Interviewer: The target is a MoaD/ThiS family protein from Bacillota: MKVKFFALLREITGLKETDAFQGATVRELLESLCAKYGRRLEEWVFAPREAQGPRSLSGNVIILVNGRAIEHLAGLETPLKKTDEVAIFPKLAGG

The starting antibody Fv, with its heavy chain (HC) and light chain (LC) each numbered sequentially, is: VH: EVQLLESGGGLVQPGGSLRLSCAASGFTLSYYLMMWVRQAPGKGLEWVSSITESGSVTFYADTVKGRFTISRDNSKNTLYLQMNSLRAEDTAVYYCARESSYSPSAFGYWGQGTLVTVSS VL: QSALTQPASVSGSPGQSITISCTGTSSDIGGYTYISWYQQHPGKAPKLMIYDDSKRPSGVSNRFSGSKSGNTASLTISGLQAEDEADYYCSSSESIGTPVFGTGTKVTVL

Here is the predicted structure of the unmutated complex.
Amino acid sequence: MKVKFFALLREITGLKETDAFQGATVRELLESLCAKYGRRLEEWVFAPREAQGPRSLSGNVIILVNGRAIEHLAGLETPLKKTDEVAIFPKLAGG
Amino acid sequence: EVQLLESGGGLVQPGGSLRLSCAASGFTLSYYLMMWVRQAPGKGLEWVSSITESGSVTFYADTVKGRFTISRDNSKNTLYLQMNSLRAEDTAVYYCARESSYSPSAFGYWGQGTLVTVSS
Amino acid sequence: QSALTQPASVSGSPGQSITISCTGTSSDIGGYTYISWYQQHPGKAPKLMIYDDSKRPSGVSNRFSGSKSGNTASLTISGLQAEDEADYYCSSSESIGTPVFGTGTKVTVL
């Protein structure tokens, strides 16, 4: 699948896009990306844990699957196919 | 109450195999990154292997790549380490550990450890 | 795989402060690398004392403090007590899931 990075996320990853990552869901894809790009990316895409529980999507990013925001799909559990395009945007102050 | 309980250690000859288990209670295993850390008698801590929440990514220390396999069974809330082609230098207490809720770079919960002895 | 270098032992008397150093074999302690510290009593599992260089988990005494400067992290134990006698390990990770542990320091309370 194709993953596109925008704005500050291009600086963190050094990429505008990549096809080197896999995941059956958005959550799995983000786990793979964070394994590569470390805590700098993790802090953008996952919210801090408040207690014991699964990580939730950060309020600091927008994630689109084939142009649709995952909030309108199944969130982090949105299924992904090899042909899907995932776009990740930071929510910037002033923007 | 979060608890981790390792089992499956024992005495094994070089070239043999063992499977370690880490039974988790008080939390859902699949929510957290998990790892195995070993400690040879009288020595320091050595990271062995890690697995992400979903199991989609696994990591191995160079000293164990190709011989050890980390896995999880979420229906049993259990982490595993399959150890093959064991060598004398694999002799250690093996701990499982869970990432802290405070930081993904820190491990706040550890089991008591299980002893693996590799000897002729 | 790199190891973080710690002194083999440090000792102090009750009520004193001691400091344990943790030095990278390269400059990989700086930047986006975060340091944690673990205490281990004989026969027991490690316990997390410091995370993210200087933060304490709930329940850890404020006698324990961490700092990081350049390629060296430090753990300071103030008001040294008998129960502080243990082994101490630093740990760092550039990426999530692949920590490197220090060589360990035995703290003796005289």

Designer: Every structure and outcome here is a model's prediction, untested by experiment.

Interviewer: HC Y31 rests against target G53 and P54 and makes a backbone hydrogen bond to R49. Is HC Y31E a better binder, worse, or equivalent?

Designer: Far worse, by prediction. No reliable binding pose emerges. The flat ring probably supports that glycine-proline stretch in a way a flexible, charged glutamate cannot.

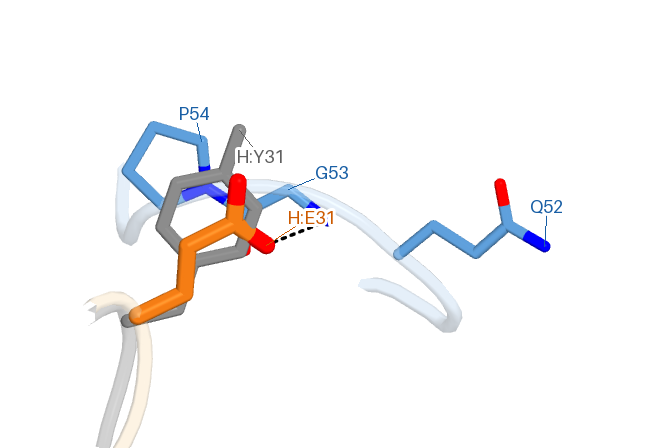
HC Y31E is shown with the old side chain in gray, the new one in orange, and target Q52, G53 and P54 in blue. Throughout, dashed lines are the polar contacts of just the one model drawn; the text counts only contacts that most of the models share.

Interviewer: HC R98 has no stable contact with the target. HC R98K: good idea or bad?

Designer: Neither, really. Predicted binding holds steady. Lysine keeps the charge and likewise finds no lasting partner, while HC S54 slips off target E28 at no evident cost.

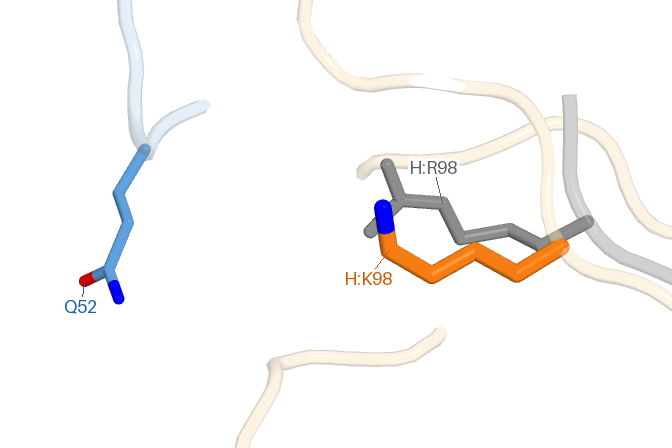
HC R98K is shown with target Q52.

Interviewer: HC S54 touches target E28 and hydrogen-bonds to E31. Is HC S54H predicted to improve on the incumbent, our best design so far?

Designer: No, it is a large step backward, with no dependable pose. I suspect this spot needs a small hydroxyl, and histidine is too bulky to stand in.

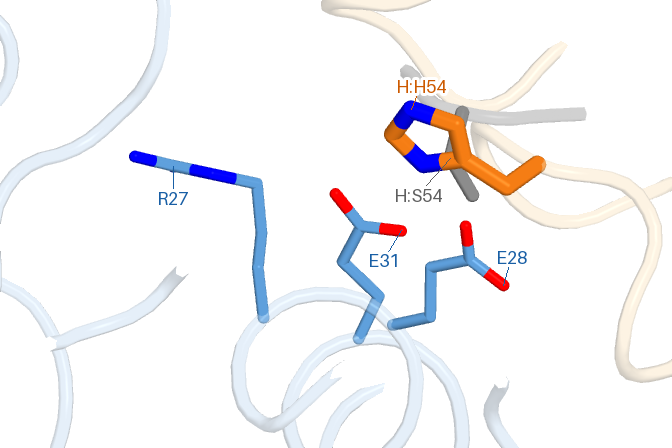
HC S54H is shown with target R27, E28 and E31.

Interviewer: LC Y34 lies against target R39. How does LC Y34S affect recognition?

Designer: Recognition suffers in the model. Serine still touches R39, but HC P104 shifts from that arginine to target E42. Tyrosine's broad ring may help hold R39 in place between the chains.

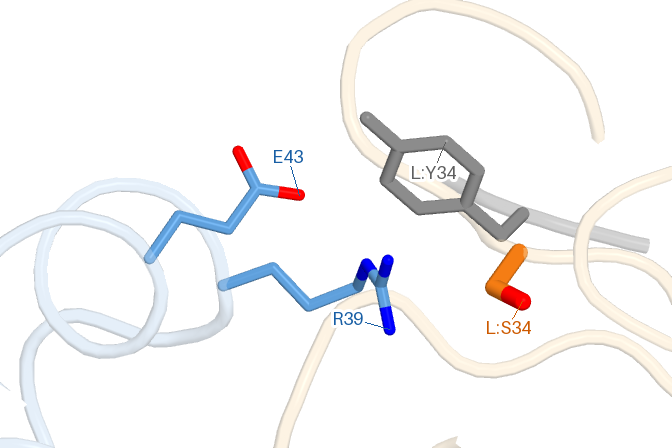
LC Y34S is shown with target R39 and E43.

Interviewer: LC I96 sits against target G38 and E42. Does LC I96K bind less well than the incumbent?

Designer: No, it is expected to bind about as well. Lysine forms a salt bridge with E42, which HC P104 now touches too, but it also comes near the positive target residues R49 and R55. Attraction and repulsion may cancel. Isoleucine stays.

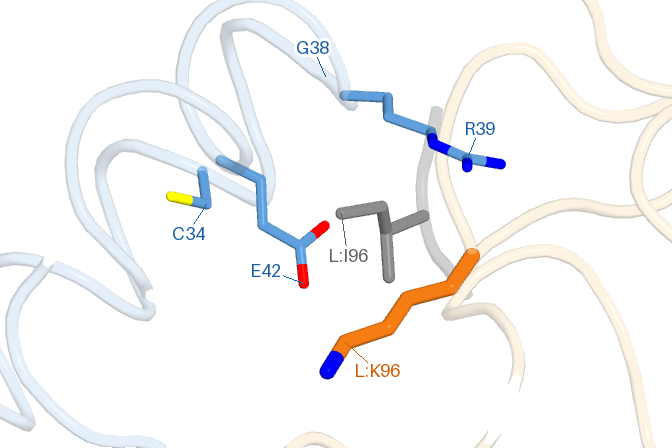
LC I96K is shown with target C34, G38, R39 and E42.

Interviewer: HC F27 only grazes target Q52. How do you rate HC F27L?

Designer: As a much worse binder in the prediction, with no convincing pose. So faint a contact doesn't explain that. Phenylalanine here often supports the first heavy-chain binding loop from within, so the loop's shape may be at stake.

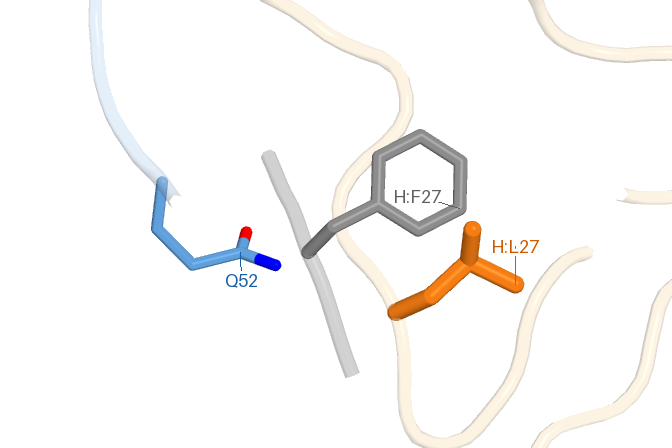
HC F27L is shown with target Q52.

Interviewer: HC E53 forms salt bridges with target R49 and R55 but presses against the like-charged E31. LC Y32 touches target R40, and LC Y34 touches R39. Is HC E53G with LC Y32E/Y34D a good idea?

Designer: A bad one; computed binding drops. LC D34 gains a salt bridge to R39, LC E32 still touches R40, and HC P104 reaches target E42. However, HC G53 hardly meets target E31, and HC T52 and S56 lose their hydrogen bonds to it. Those losses may outweigh the new charge pair, though no single mutation can be blamed.

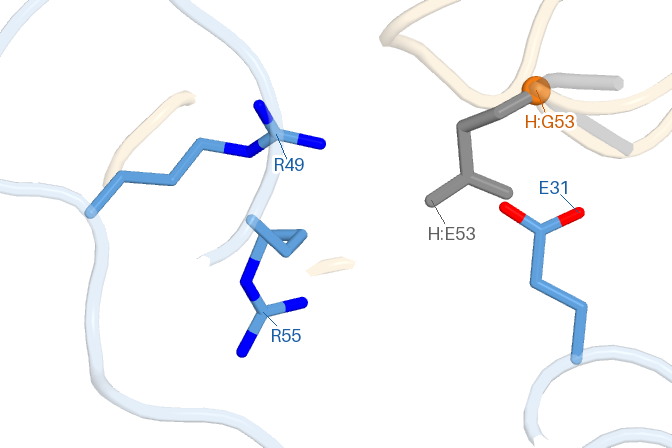
HC E53G is shown with target E31, R49 and R55.

Interviewer: Back to HC Y31, whose ring lies on target G53 and P54. Would HC Y31L be an improvement?

Designer: No, a major predicted setback. The model cannot place the antibody with confidence. Hydrophobicity alone seems insufficient, as branched leucine lacks tyrosine's flat face.

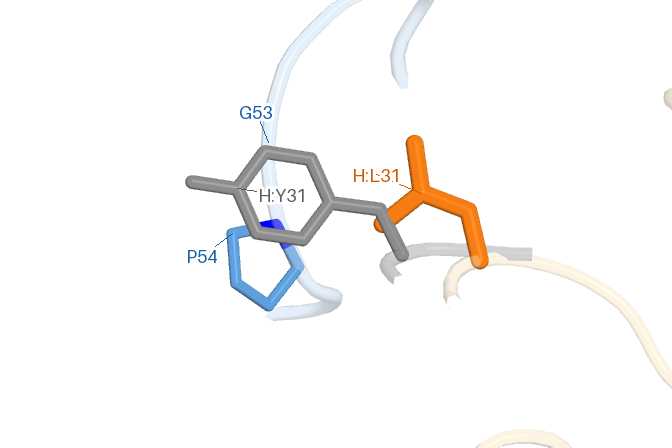
HC Y31L is shown with target G53 and P54.

Interviewer: That tyrosine also has its backbone hydrogen bond to target R49. What does HC Y31P do to recognition?

Designer: Modelled recognition suffers badly, again without a settled pose. Proline restricts the backbone, but glutamate and leucine fare poorly too, so losing the tyrosine side chain is the likelier common cause.

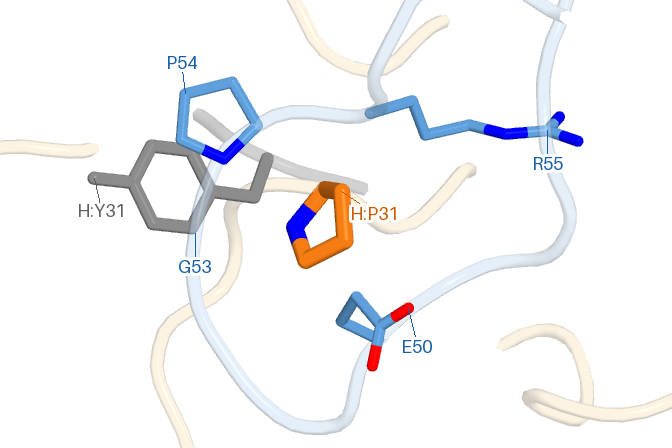
HC Y31P is shown with target E50, G53, P54 and R55.

Interviewer: HC F27 brushes target Q52, HC T52 hydrogen-bonds to target E31, and HC Y109 has no persistent target contact. Does HC F27I/T52E/Y109P bind less well?

Designer: Yes, far less well by prediction, and no trustworthy pose remains. T52E would put an acid beside target E31, F27I removes a ring that already appears important, and Y109P could distort its loop. This variant cannot separate those effects.

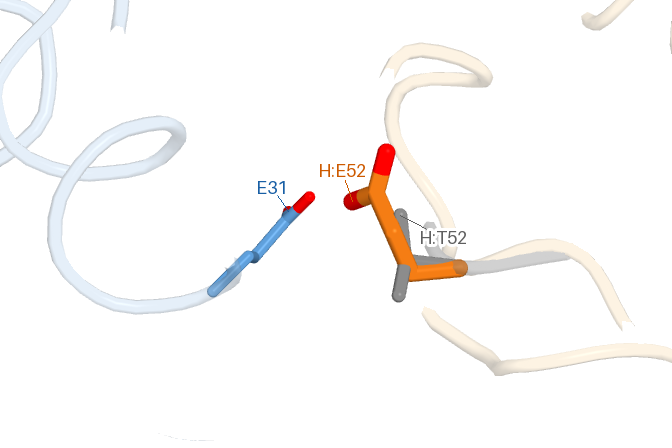
HC T52E is shown with target E31, with the variant laid onto the earlier design's pose.

Interviewer: HC S54 sits by target E28 and bonds to E31. Is HC S54D better, worse, or equivalent?

Designer: Much worse, the model says, and it finds no clear pose. Like histidine, aspartate removes the small hydroxyl, and its charge probably repels both glutamates.

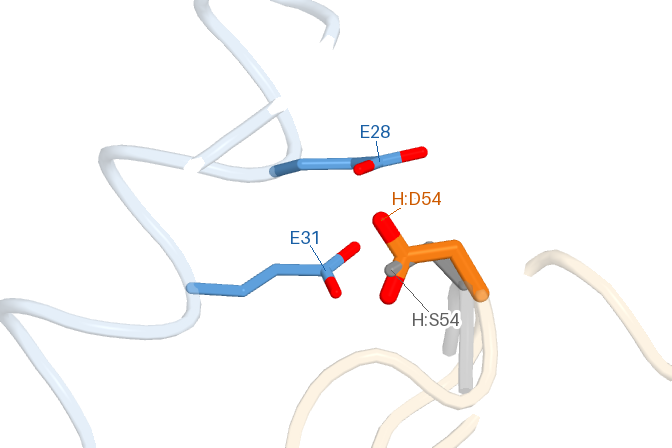
HC S54D is laid onto the earlier design's pose, with target E28 and E31.

Interviewer: HC S101 just skims target R49 and A51. Is HC S101N a good move or a bad one?

Designer: A good one; predicted affinity rises, and this variant replaces the starting design as the incumbent. Asparagine settles against R49, and LC I96 gains contact with target R39. The slightly longer polar side chain seems to close a gap that serine leaves.

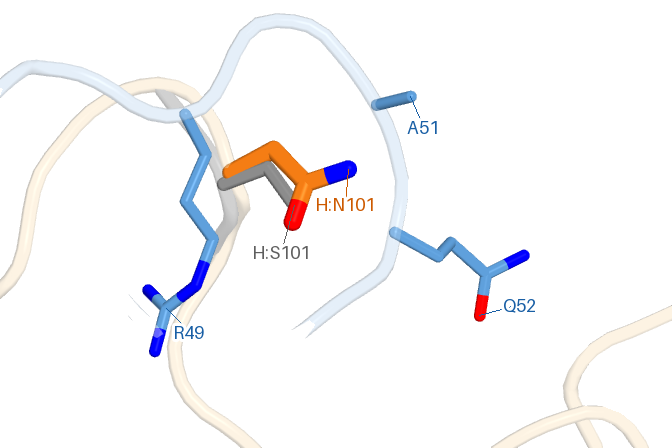
HC S101N is shown with target R49, A51 and Q52.

Interviewer: In this incumbent, HC E53 has a salt bridge to target R55 and still lies against E31. Does adding HC E53P improve it?

Designer: Yes, it is a predicted improvement, and it carries forward. Proline gives up the salt bridge but keeps touching E31, plausibly relieving repulsion between the acids. Glycine also removes the charge, but offers little contact or rigidity; its accompanying mutations make that comparison uncertain.

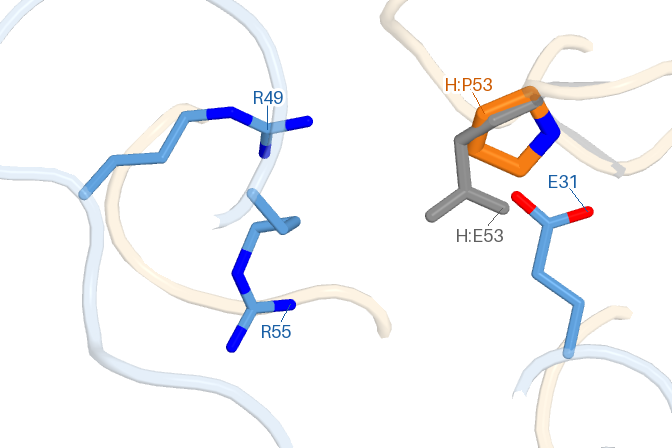
HC E53P is shown with target E31, R49 and R55.

Interviewer: Next door, HC S54 touches target E28 and now bonds to E31 through both backbone and side chain. What is the effect of HC S54P on recognition?

Designer: Predicted recognition falls sharply. Proline touches both glutamates but has neither a hydroxyl nor a backbone NH to donate. HC T52 and S56 also lose their bonds to E31, and S56 leaves E28. Serine apparently holds that network together, so it stays.

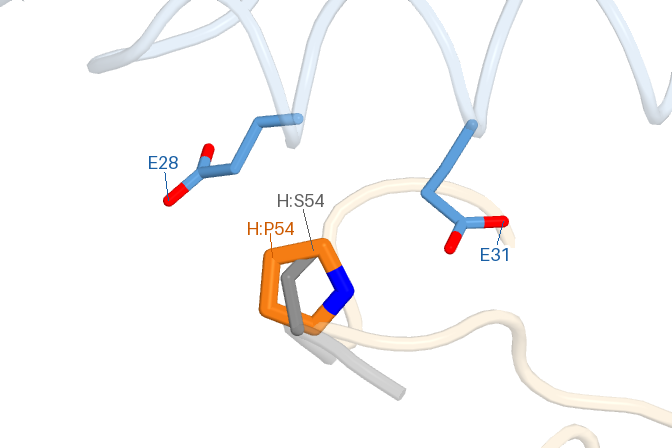
HC S54P is shown with target E28 and E31.

Interviewer: HC T52 touches and hydrogen-bonds to target E31, HC T58 has no consistent target contact, and HC F59 rests on target A35. Does HC T52S/T58I/F59W bind less well than the incumbent?

Designer: No, it is computed to bind better, and it takes over. HC S52 keeps the hydrogen bond, W59 lies on A35, I58 still has no steady partner, and HC V57 gains contact with E31. A smaller hydroxyl residue may let the loop settle closer, or the larger ring may cover A35 better, but the credit belongs to the set.

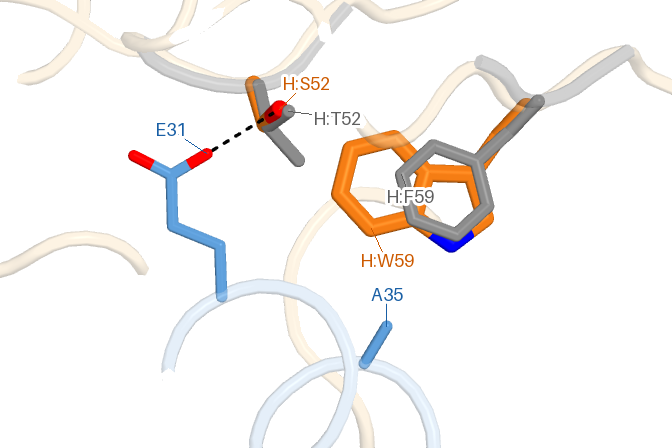
HC T52S/F59W is shown with target E31 and A35.

Interviewer: Which design is best overall?

Designer: HC T52S/E53P/T58I/F59W/S101N with the LC unchanged. It has a confidently modelled interface and is predicted to bind far better than the start: VH: EVQLLESGGGLVQPGGSLRLSCAASGFTLSYYLMMWVRQAPGKGLEWVSSISPSGSVIWYADTVKGRFTISRDNSKNTLYLQMNSLRAEDTAVYYCARESNYSPSAFGYWGQGTLVTVSS VL: QSALTQPASVSGSPGQSITISCTGTSSDIGGYTYISWYQQHPGKAPKLMIYDDSKRPSGVSNRFSGSKSGNTASLTISGLQAEDEADYYCSSSESIGTPVFGTGTKVTVL

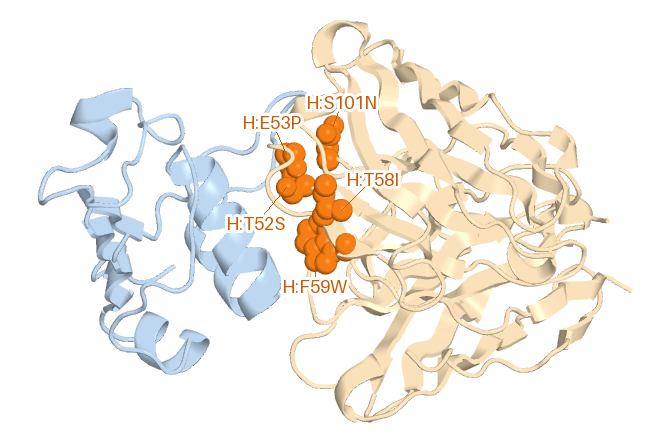
The whole final complex is shown with the target in pale blue, the binder in pale orange, and side chains that differ from the start as orange spheres.

Interviewer: What does this target want from a binder?

Designer: Around target E28 and E31, the predictions favor small hydroxyl donors at HC 52, 54 and 56, with proline rather than glutamate at HC 53. Beside them, HC V57 and an aromatic at HC 59 cover target A35.

Along the target loop from R49 to P54, they favor tyrosine at HC 31 and asparagine at HC 101. HC Y32 and E99 also hold R49, though neither is varied here. Target R39 is gripped by LC Y34, a salt bridge from LC D52, and HC S103, P104 and S105.

The predictions argue against stripping the rings from HC F27, HC Y31 or LC Y34, and against bulk, acid or proline at HC 54. An added salt bridge brings no assured gain, so they favor preserving the hydrogen bonds to target E31 and improving the fit around them.